# Fitting a minibinder to a DinB-like surface

How does a small protein grip a surface that mixes oily side chains with charges and amides? Covering hydrocarbon generally pays, but a polar group stripped of water needs a new partner. The DinB-like domain-containing protein from Cytophagales poses this problem across its helices and loops.

Target sequence: MKNSLIKQFDLTLDIRNNVLKSLEQEDILFKIPESFNNHILWNAGHLMATHQMLLYSFSGSKERLDADFIKKYAKGTIPEEGVNQNDLVYVKENLIASVNQAKQDYESGYFGAYKSLTTSFGTTLASVEDAVQYIVLHEAMHYGQIKMLEKLLI

The starting minibinder, 66 residues long: HRRFRFRFDVAADNRDLLRAALDPAIRHVRAYLRSGGGRGRPFDDFDDFKFPEDVLEFLESLYDSL

A model of the two together, with the target as the first chain:
């Protein structure tokens, strides 16, 4: 694995560790401020869903996380009403583990042929390697949204 | 930048990598705004932002917090 790719996986892990710290404030995780369409837990789940889609689904590979979870937190979804303690537990258990699994899957040749896509920022992803790099940006953006939600709710 | 203030607990070595990832996104949104807007890709990864100016402010604030 190239050094740049290792650093990109490690940066995603750094961000995921910071997201886990934000999940410790359990009383605000499912609150949606008036000006928002989602909450902190949704953003954390969305990181996991998008990571699975960009690395696994677009590479023709079977996702490692629950298909119903991925669908629930995918781009364009709205959070379910109320508190979902099972989803919180699932996110806490898999936020880091899913990134480590993706590193192992990359090294083992698990990912198939990549179906190219163009992101909202005009960047074309044509490989798993391109996706790993874009994921760093996506992770940072949603972590920033989590911090903004925290500021509004605390 | 008043709207978005972050504390980023990211290792110093990783801050440069994150800035490098943010640069193309910032340039893309700036180019979109300079073209007059209303063309190209909407910013639908940010459901809470309907206006590209707000997306740019968010990305710049995130960049500046590093």
């Amino acid at each position: 694995m190239k050094n740049s790719l290792i650093k990109q996986f490690d940066l995603t892990l750094d961000i995921r560790n910071n997201v886990l710290k934000s999940l410790e404030q359990e009383d605000i995780l499912f609150k949606i401020p008036e000006s928002f369409n989602n909450h902190i837990l949704w953003n954390a789940g969305h990181l996991m869903a998008t990571h699975q889609m960009l690395l696994y689904s677009f590479s023709g590979s079977k996702e490692r996380l629950d298909a119903d979870f991925i669908k629930k937190y995918a781009k364009g979804t709205i959070p379910e009403e109320g508190v979902n303690q099972n989803d919180l537990v699932y996110v806490k258990e898999n936020l880091i583990a899913s990134v480590n699994q993706a590193k192992q899957d990359y090294e083992s040749g698990y990912f198939g042929a990549y179906k190219s896509l163009t992101t909202s920022f005009g960047t074309t992803l044509a490989s798993v390697e391109d996706a790993v790099q874009y994921i760093v940006l996506h992770e940072a953006m949603h972590y920033g949204q989590i911090k903004m939600l925290e500021k509004l709710l605390i | 930048h008043r709207r978005f203030r972050f504390r980023f607990d990211v290792a110093a070595d990783n801050r440069d990598l994150l800035r490098a990832a943010l640069d193309p996104a910032i340039r893309h949104v700036r180019a979109y705004l300079r073209s007059g807007g209303g063309r190209g890709r909407p910013f639908d990864d940010f459901d809470d932002f309907k206006f590209p100016e707000d997306v740019l402010e968010f990305l710049e604030s995130l960049y500046d917090s590093l």

Every structure and outcome here comes from computation, and none from experiment. Each trial makes one or more swaps in the incumbent, the best binder so far, and is judged against it.

## The first helix and the loops

Trial 1, p.Ala21Arg + p.Asp48Glu, improves predicted affinity and becomes the incumbent. The starting binder has no reliable placement. Now Arg21, in its first helix, rests against target Gln133 and Val136, while loop residue Glu48 meets target Trp42 and makes a backbone hydrogen bond to target Asn38. Either swap could be responsible.

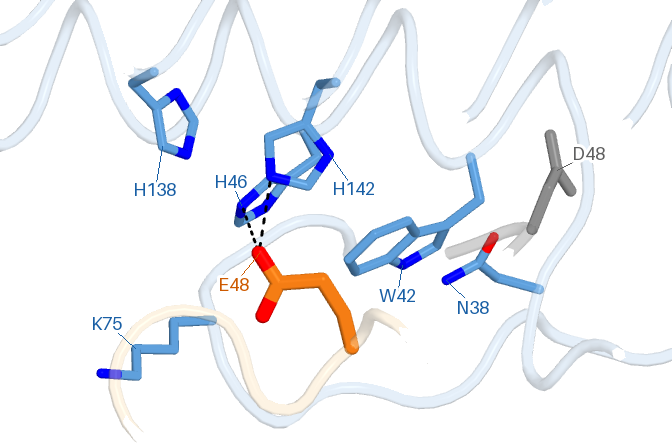
p.Asp48Glu near target Asn38 and Trp42, with the old binder overlaid on the new pose (old side chain gray, new orange, target blue). Each close-up shows one of several predicted models, with close polar atoms joined by dashes; a bond that most other predictions lack is treated as absent in the text.

In trial 2, p.Phe8Gly sends predicted affinity sharply down. Binder loop residue Phe8 lies against target Ile15, Asn18 and Tyr143; with glycine, the binder's placement becomes uncertain. Losing that hydrophobic cover is a likely cause.

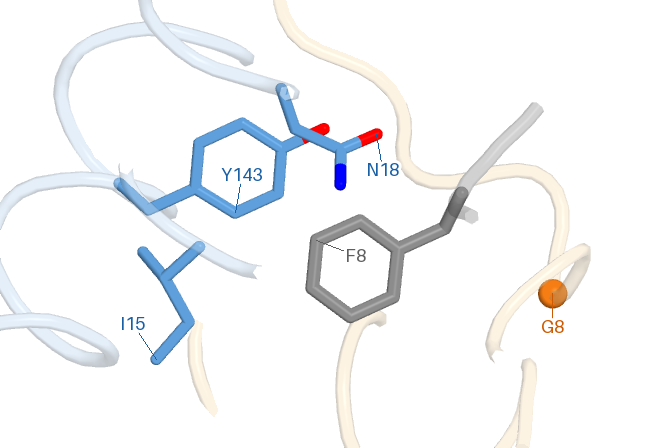
p.Phe8Gly, overlaid on the earlier pose, beside target Ile15, Asn18 and Tyr143.

The verdict on trial 3, p.Phe8Gln, is a predicted setback. Again no dependable arrangement emerges. Glutamine offers some bulk, but its amide is probably a poor substitute for a ring against target Ile15 and Tyr143. The incumbent keeps Phe8.

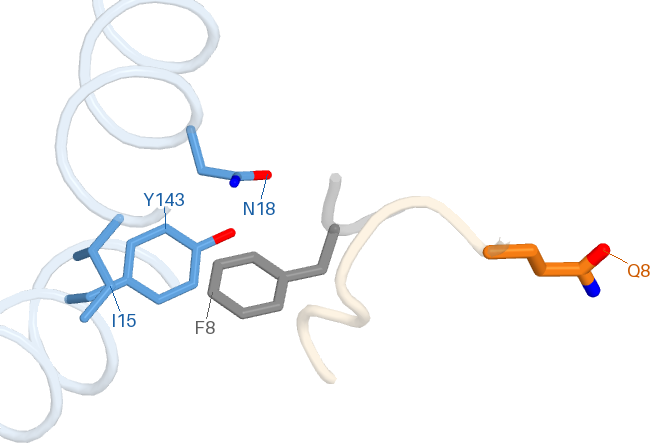
p.Phe8Gln, overlaid on the earlier pose, beside target Ile15, Asn18 and Tyr143.

Trial 4, p.Arg21Ala + p.Glu48Asp + p.Lys50Glu, leaves predicted affinity about as it is, so the incumbent stands. Binder Ala21 only grazes target Leu137, and Glu50 gives up lysine's contacts with target Ser35 and Phe36. Binder Asp48 may compensate by touching target Phe36 and hydrogen bonding to target Asn37 and Asn38.

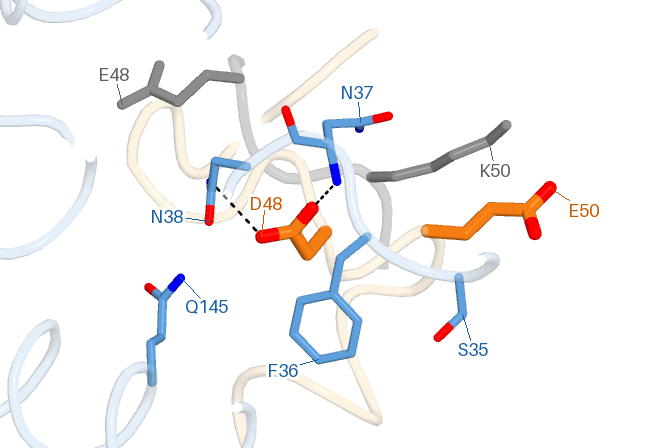
p.Glu48Asp + p.Lys50Glu near target Ser35 through Asn38, with the old binder overlaid on the new pose.

In trial 5, p.Val10Ile + p.Asp47Pro moves predicted affinity up, and both loop swaps are kept. The larger Ile10 settles against target Asp14, which valine hardly reaches. Pro47, like the aspartate before it, only brushes target Asn37, but may stiffen its loop. Next door, binder Phe46 gains contact with target His142.

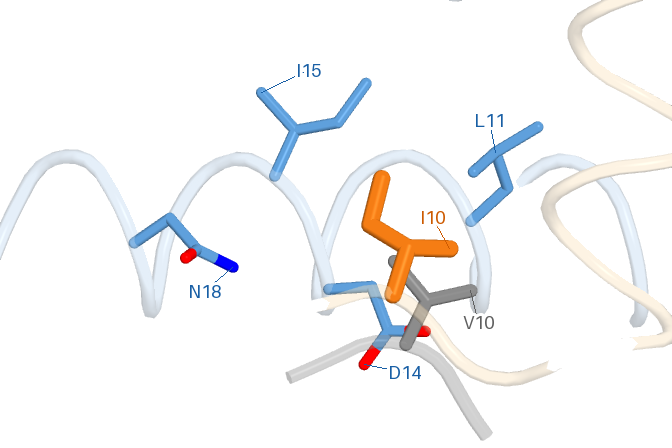
p.Val10Ile beside target Leu11, Asp14, Ile15 and Asn18.

Trial 6, p.Ile10Tyr + p.Phe46Trp, amounts to a large predicted setback. In the incumbent, Ile10 touches target Asp14 and Phe46 fits against target Met141, His142 and Gln145. The variant cannot be placed reliably, perhaps because one or both larger side chains crowd the interface.

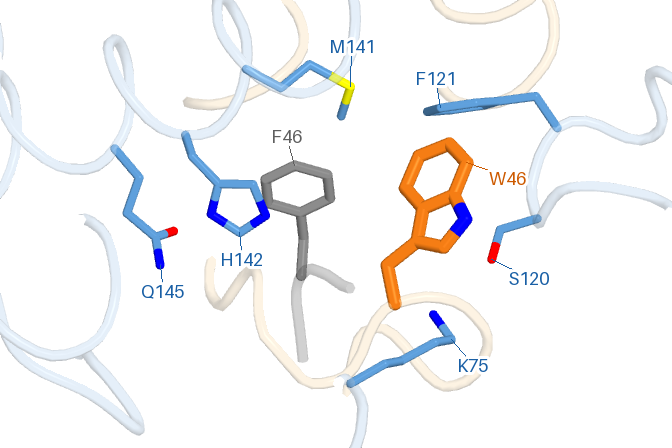
p.Phe46Trp among target Phe121, Met141, His142 and Gln145.

Trial 7, p.Phe8Tyr, strengthens predicted binding and is carried forward. Phenylalanine at this stage touches only target Tyr143. Tyrosine keeps that contact and also reaches target Ala140 and Gly144, hydrogen bonding to their backbones. It seems to preserve the hydrophobic ring while finding partners for its hydroxyl.

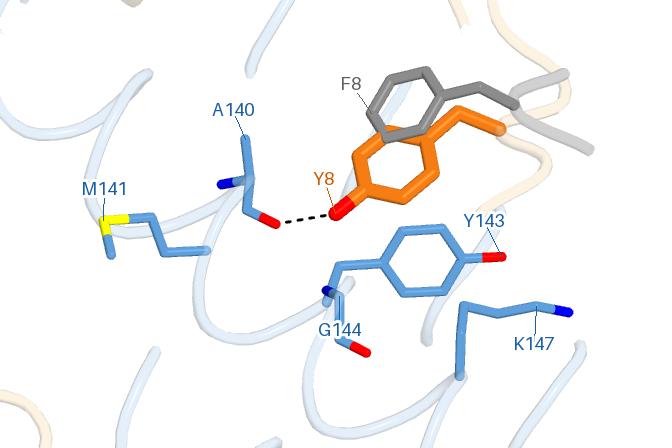
p.Phe8Tyr beside target Ala140, Tyr143 and Gly144.

## Charges and rings across the interface

With p.Asp9Ala + p.Ile10Ala + p.Phe43Trp + p.Phe46Tyr in trial 8, predicted affinity goes down. Binder position 9 loses a salt bridge to target Lys21 and a backbone hydrogen bond to target Asn18, and Ala10 scarcely reaches target Asp14. Trp43 lets go of target Ser120 and Phe121, while Tyr46 retains only target Met141. These losses span two binder loops, and no single swap can be blamed.

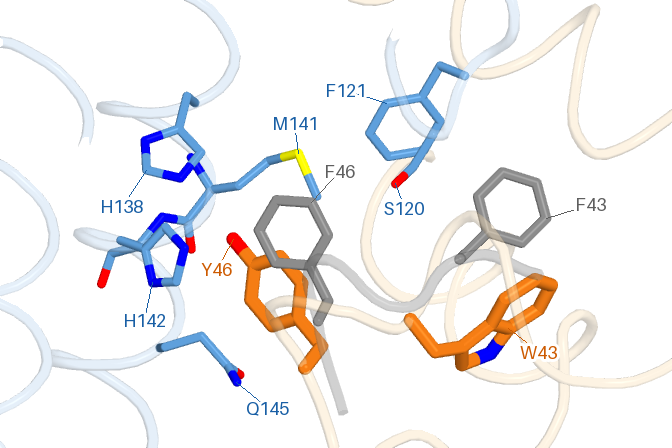
p.Phe43Trp + p.Phe46Tyr near target Ser120, Phe121 and Met141.

The verdict on trial 9, p.Tyr8Glu + p.Ala11Glu + p.Asp45Val + p.Leu62Ala, is a large predicted setback, with no trustworthy placement. One new charge replaces the ring against target Tyr143, and another may repel target Asp14. Valine removes an acid beside target Lys75, and alanine shortens the side chain covering target Ala140. Any of these could contribute.

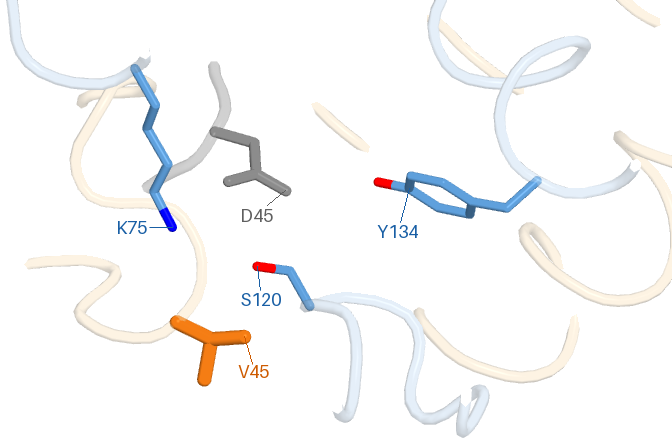
p.Asp45Val, overlaid on the earlier pose, near target Lys75, Ser120 and Tyr134.

Trial 10, p.Phe4Leu + p.Leu18Glu + p.Phe46Leu + p.Val55Asn, greatly weakens predicted binding and leaves the pose uncertain. The binder loses the rings that cover target Met148 and the patch around target Met141. Two of its helical positions also turn polar, near target Ala140 and Met141, which probably suits these oily surfaces poorly.

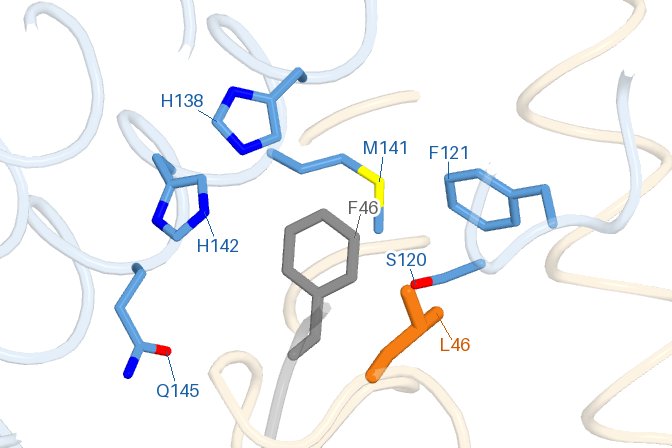
p.Phe46Leu among target Phe121, Met141, His142 and Gln145.

In trial 11, p.Leu17Asn pulls predicted affinity far down. Leu17, in the binder's first helix, spans target Lys7, Gln8 and Leu11. Asparagine still touches target Leu11 and hydrogen bonds to target Gln8, but that bond apparently cannot repay the lost packing and the cost of drying an amide.

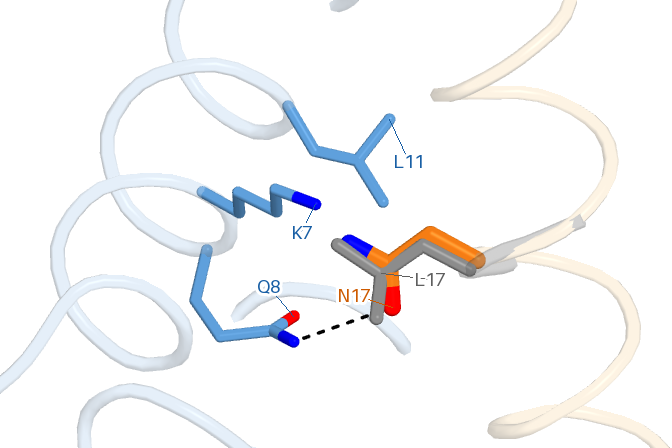
p.Leu17Asn beside target Lys7, Gln8 and Leu11.

Trial 12, p.Glu48Asp + p.Lys50Pro, is a large predicted setback, so the trial 7 design remains the incumbent. The shorter acid trades hydrogen bonds to target Asn38 and Gln145 for one to the backbone of target Asn37, and binder Phe46 loses target His142. Neither residue at binder position 50 holds a lasting contact, leaving proline's part unexplained.

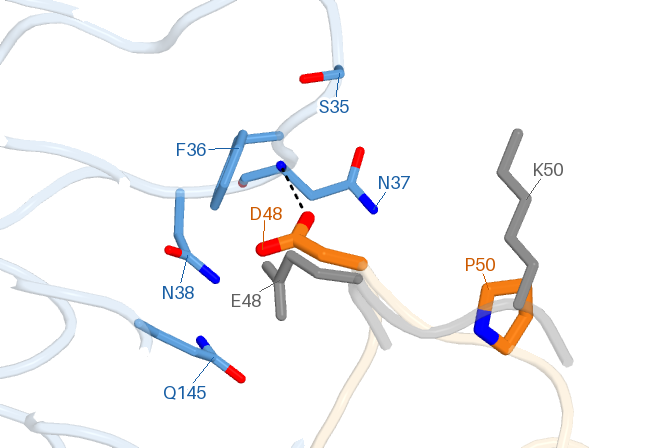
p.Glu48Asp + p.Lys50Pro near target Phe36, Asn37, Asn38 and Gln145.

## The second helix and its surroundings

Trial 13, p.Tyr8Leu + p.Val55Leu + p.Phe58Ile + p.Leu62Val, greatly improves predicted affinity and becomes the incumbent. The pose shifts, and binder Leu8 lies against target Ile15, Asn18 and Tyr143 without tyrosine's hydrogen bonds. In the binder's second helix, Leu55 engages target Met141 more fully, Ile58 adds target Gln145, and Val62 keeps target Ala140. Binder Phe4 also gains target Lys147 and Lys151. The benefit may lie in the overall fit.

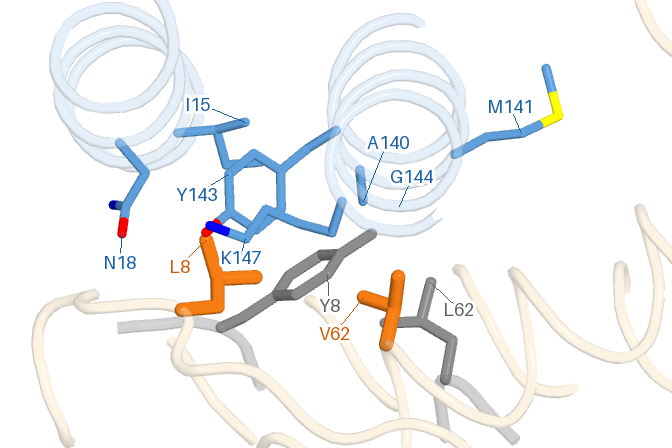
p.Tyr8Leu + p.Leu62Val near target Ile15, Asn18, Ala140 and Tyr143.

With p.Ile10Tyr + p.Ile58Asn in trial 14, predicted affinity stays roughly flat, and neither swap is kept. Tyrosine preserves the contacts with target Leu11 and Asp14. Asparagine packs less widely but hydrogen bonds to the backbone of target Met141, perhaps offsetting the loss. Tolerance of Tyr10 here casts suspicion on binder Trp46 in trial 6, although the backgrounds differ.

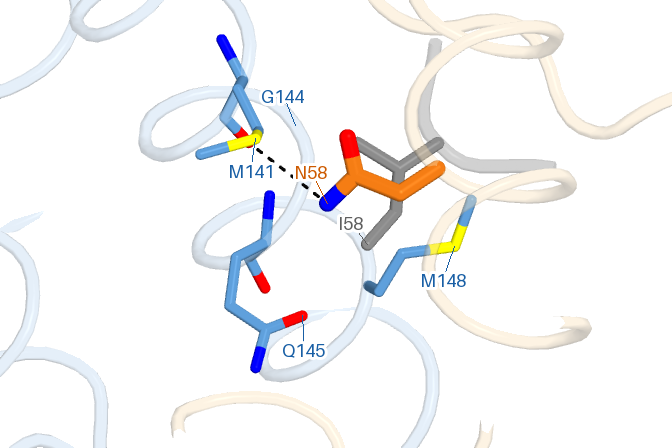
p.Ile58Asn beside target Met141, Gly144, Gln145 and Met148.

The verdict on trial 15, p.Leu59Trp, is a predicted setback. Leucine touches only target Met141; tryptophan adds target Phe121, Leu137 and Ala140. Yet binder Phe4 loses target Lys147, and binder Phe6 and Arg7 lose target Tyr143. The big ring may gain locally while disturbing a distant loop.

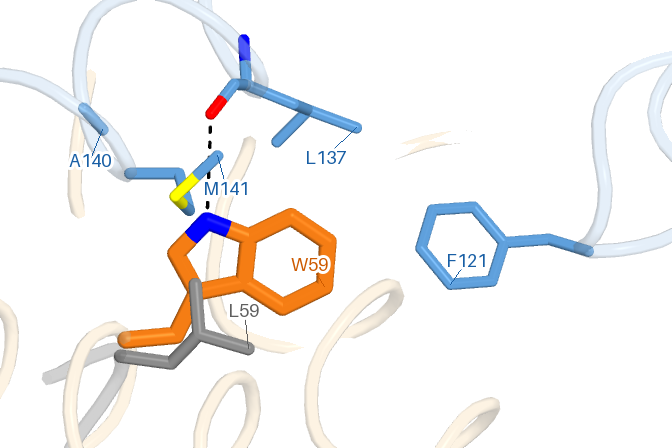
p.Leu59Trp among target Phe121, Leu137, Ala140 and Met141.

Trial 16, p.Asn14Leu + p.Glu48Asp + p.Lys50Pro, improves predicted affinity and is kept. Binder Leu14 extends the first helix's reach from target Leu11 to target Lys7 and Asp10. Asp48 hydrogen bonds with target Asn38, Gly76 and Gln145, and Pro50 rests on target Phe36. The same loop pair fares badly in trial 12, so either the shifted pose accommodates it or Leu14 outweighs its cost.

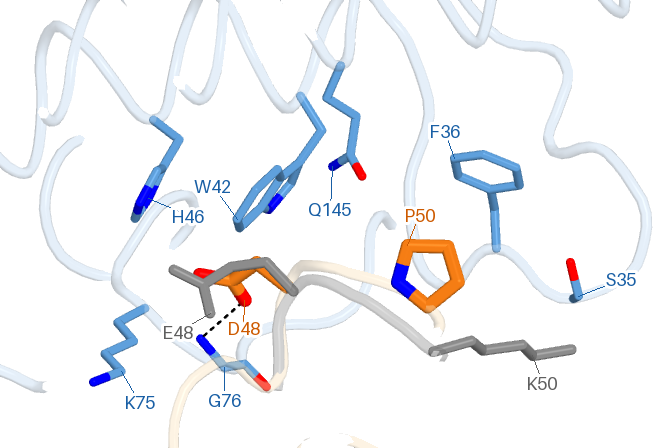
p.Glu48Asp + p.Lys50Pro near target Phe36, Trp42, Lys75 and Gly76.

## What this target wants

The trial 16 design is the overall best, with a confidently modelled interface and far better predicted binding than the start.

Its sequence: HRRFRFRLDIAADLRDLLRARLDPAIRHVRAYLRSGGGRGRPFDDFPDFPFPEDLLEILESVYDSL

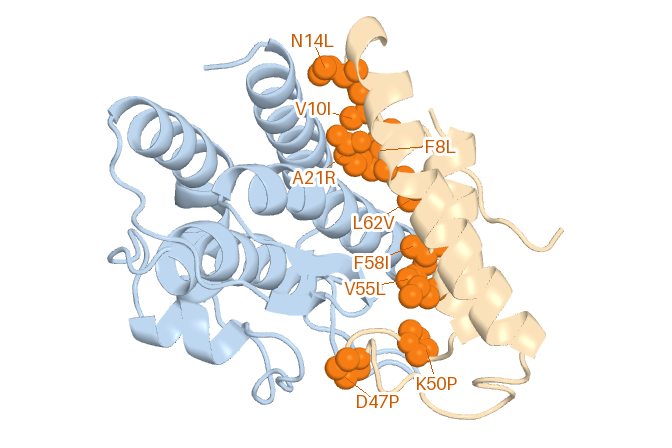
The whole final complex, with the target pale blue, the binder pale orange and side chains changed from the start as orange spheres.

The predictions favor broad hydrophobic cover. Binder position 8 needs a substantial nonpolar surface, such as leucine or tyrosine, against target Tyr143, and position 17 prefers leucine to asparagine beside target Leu11. Evidence from combined swaps also supports binder Leu14, Phe4 over target Met148, Phe46 against target Phe121 and Met141, and aliphatic residues at 55, 58 and 62.

Polar groups fit where they have partners: binder Asp9 with target Lys21, and an acid at binder position 48 near target Asn38, whose preferred length may depend on the pose.

The predictions disfavor glycine or glutamine at binder position 8, asparagine at 17, tryptophan at 59 and, less certainly, replacing Phe46. An extra hydrogen bond or a larger ring appears to help only when the surrounding packing survives.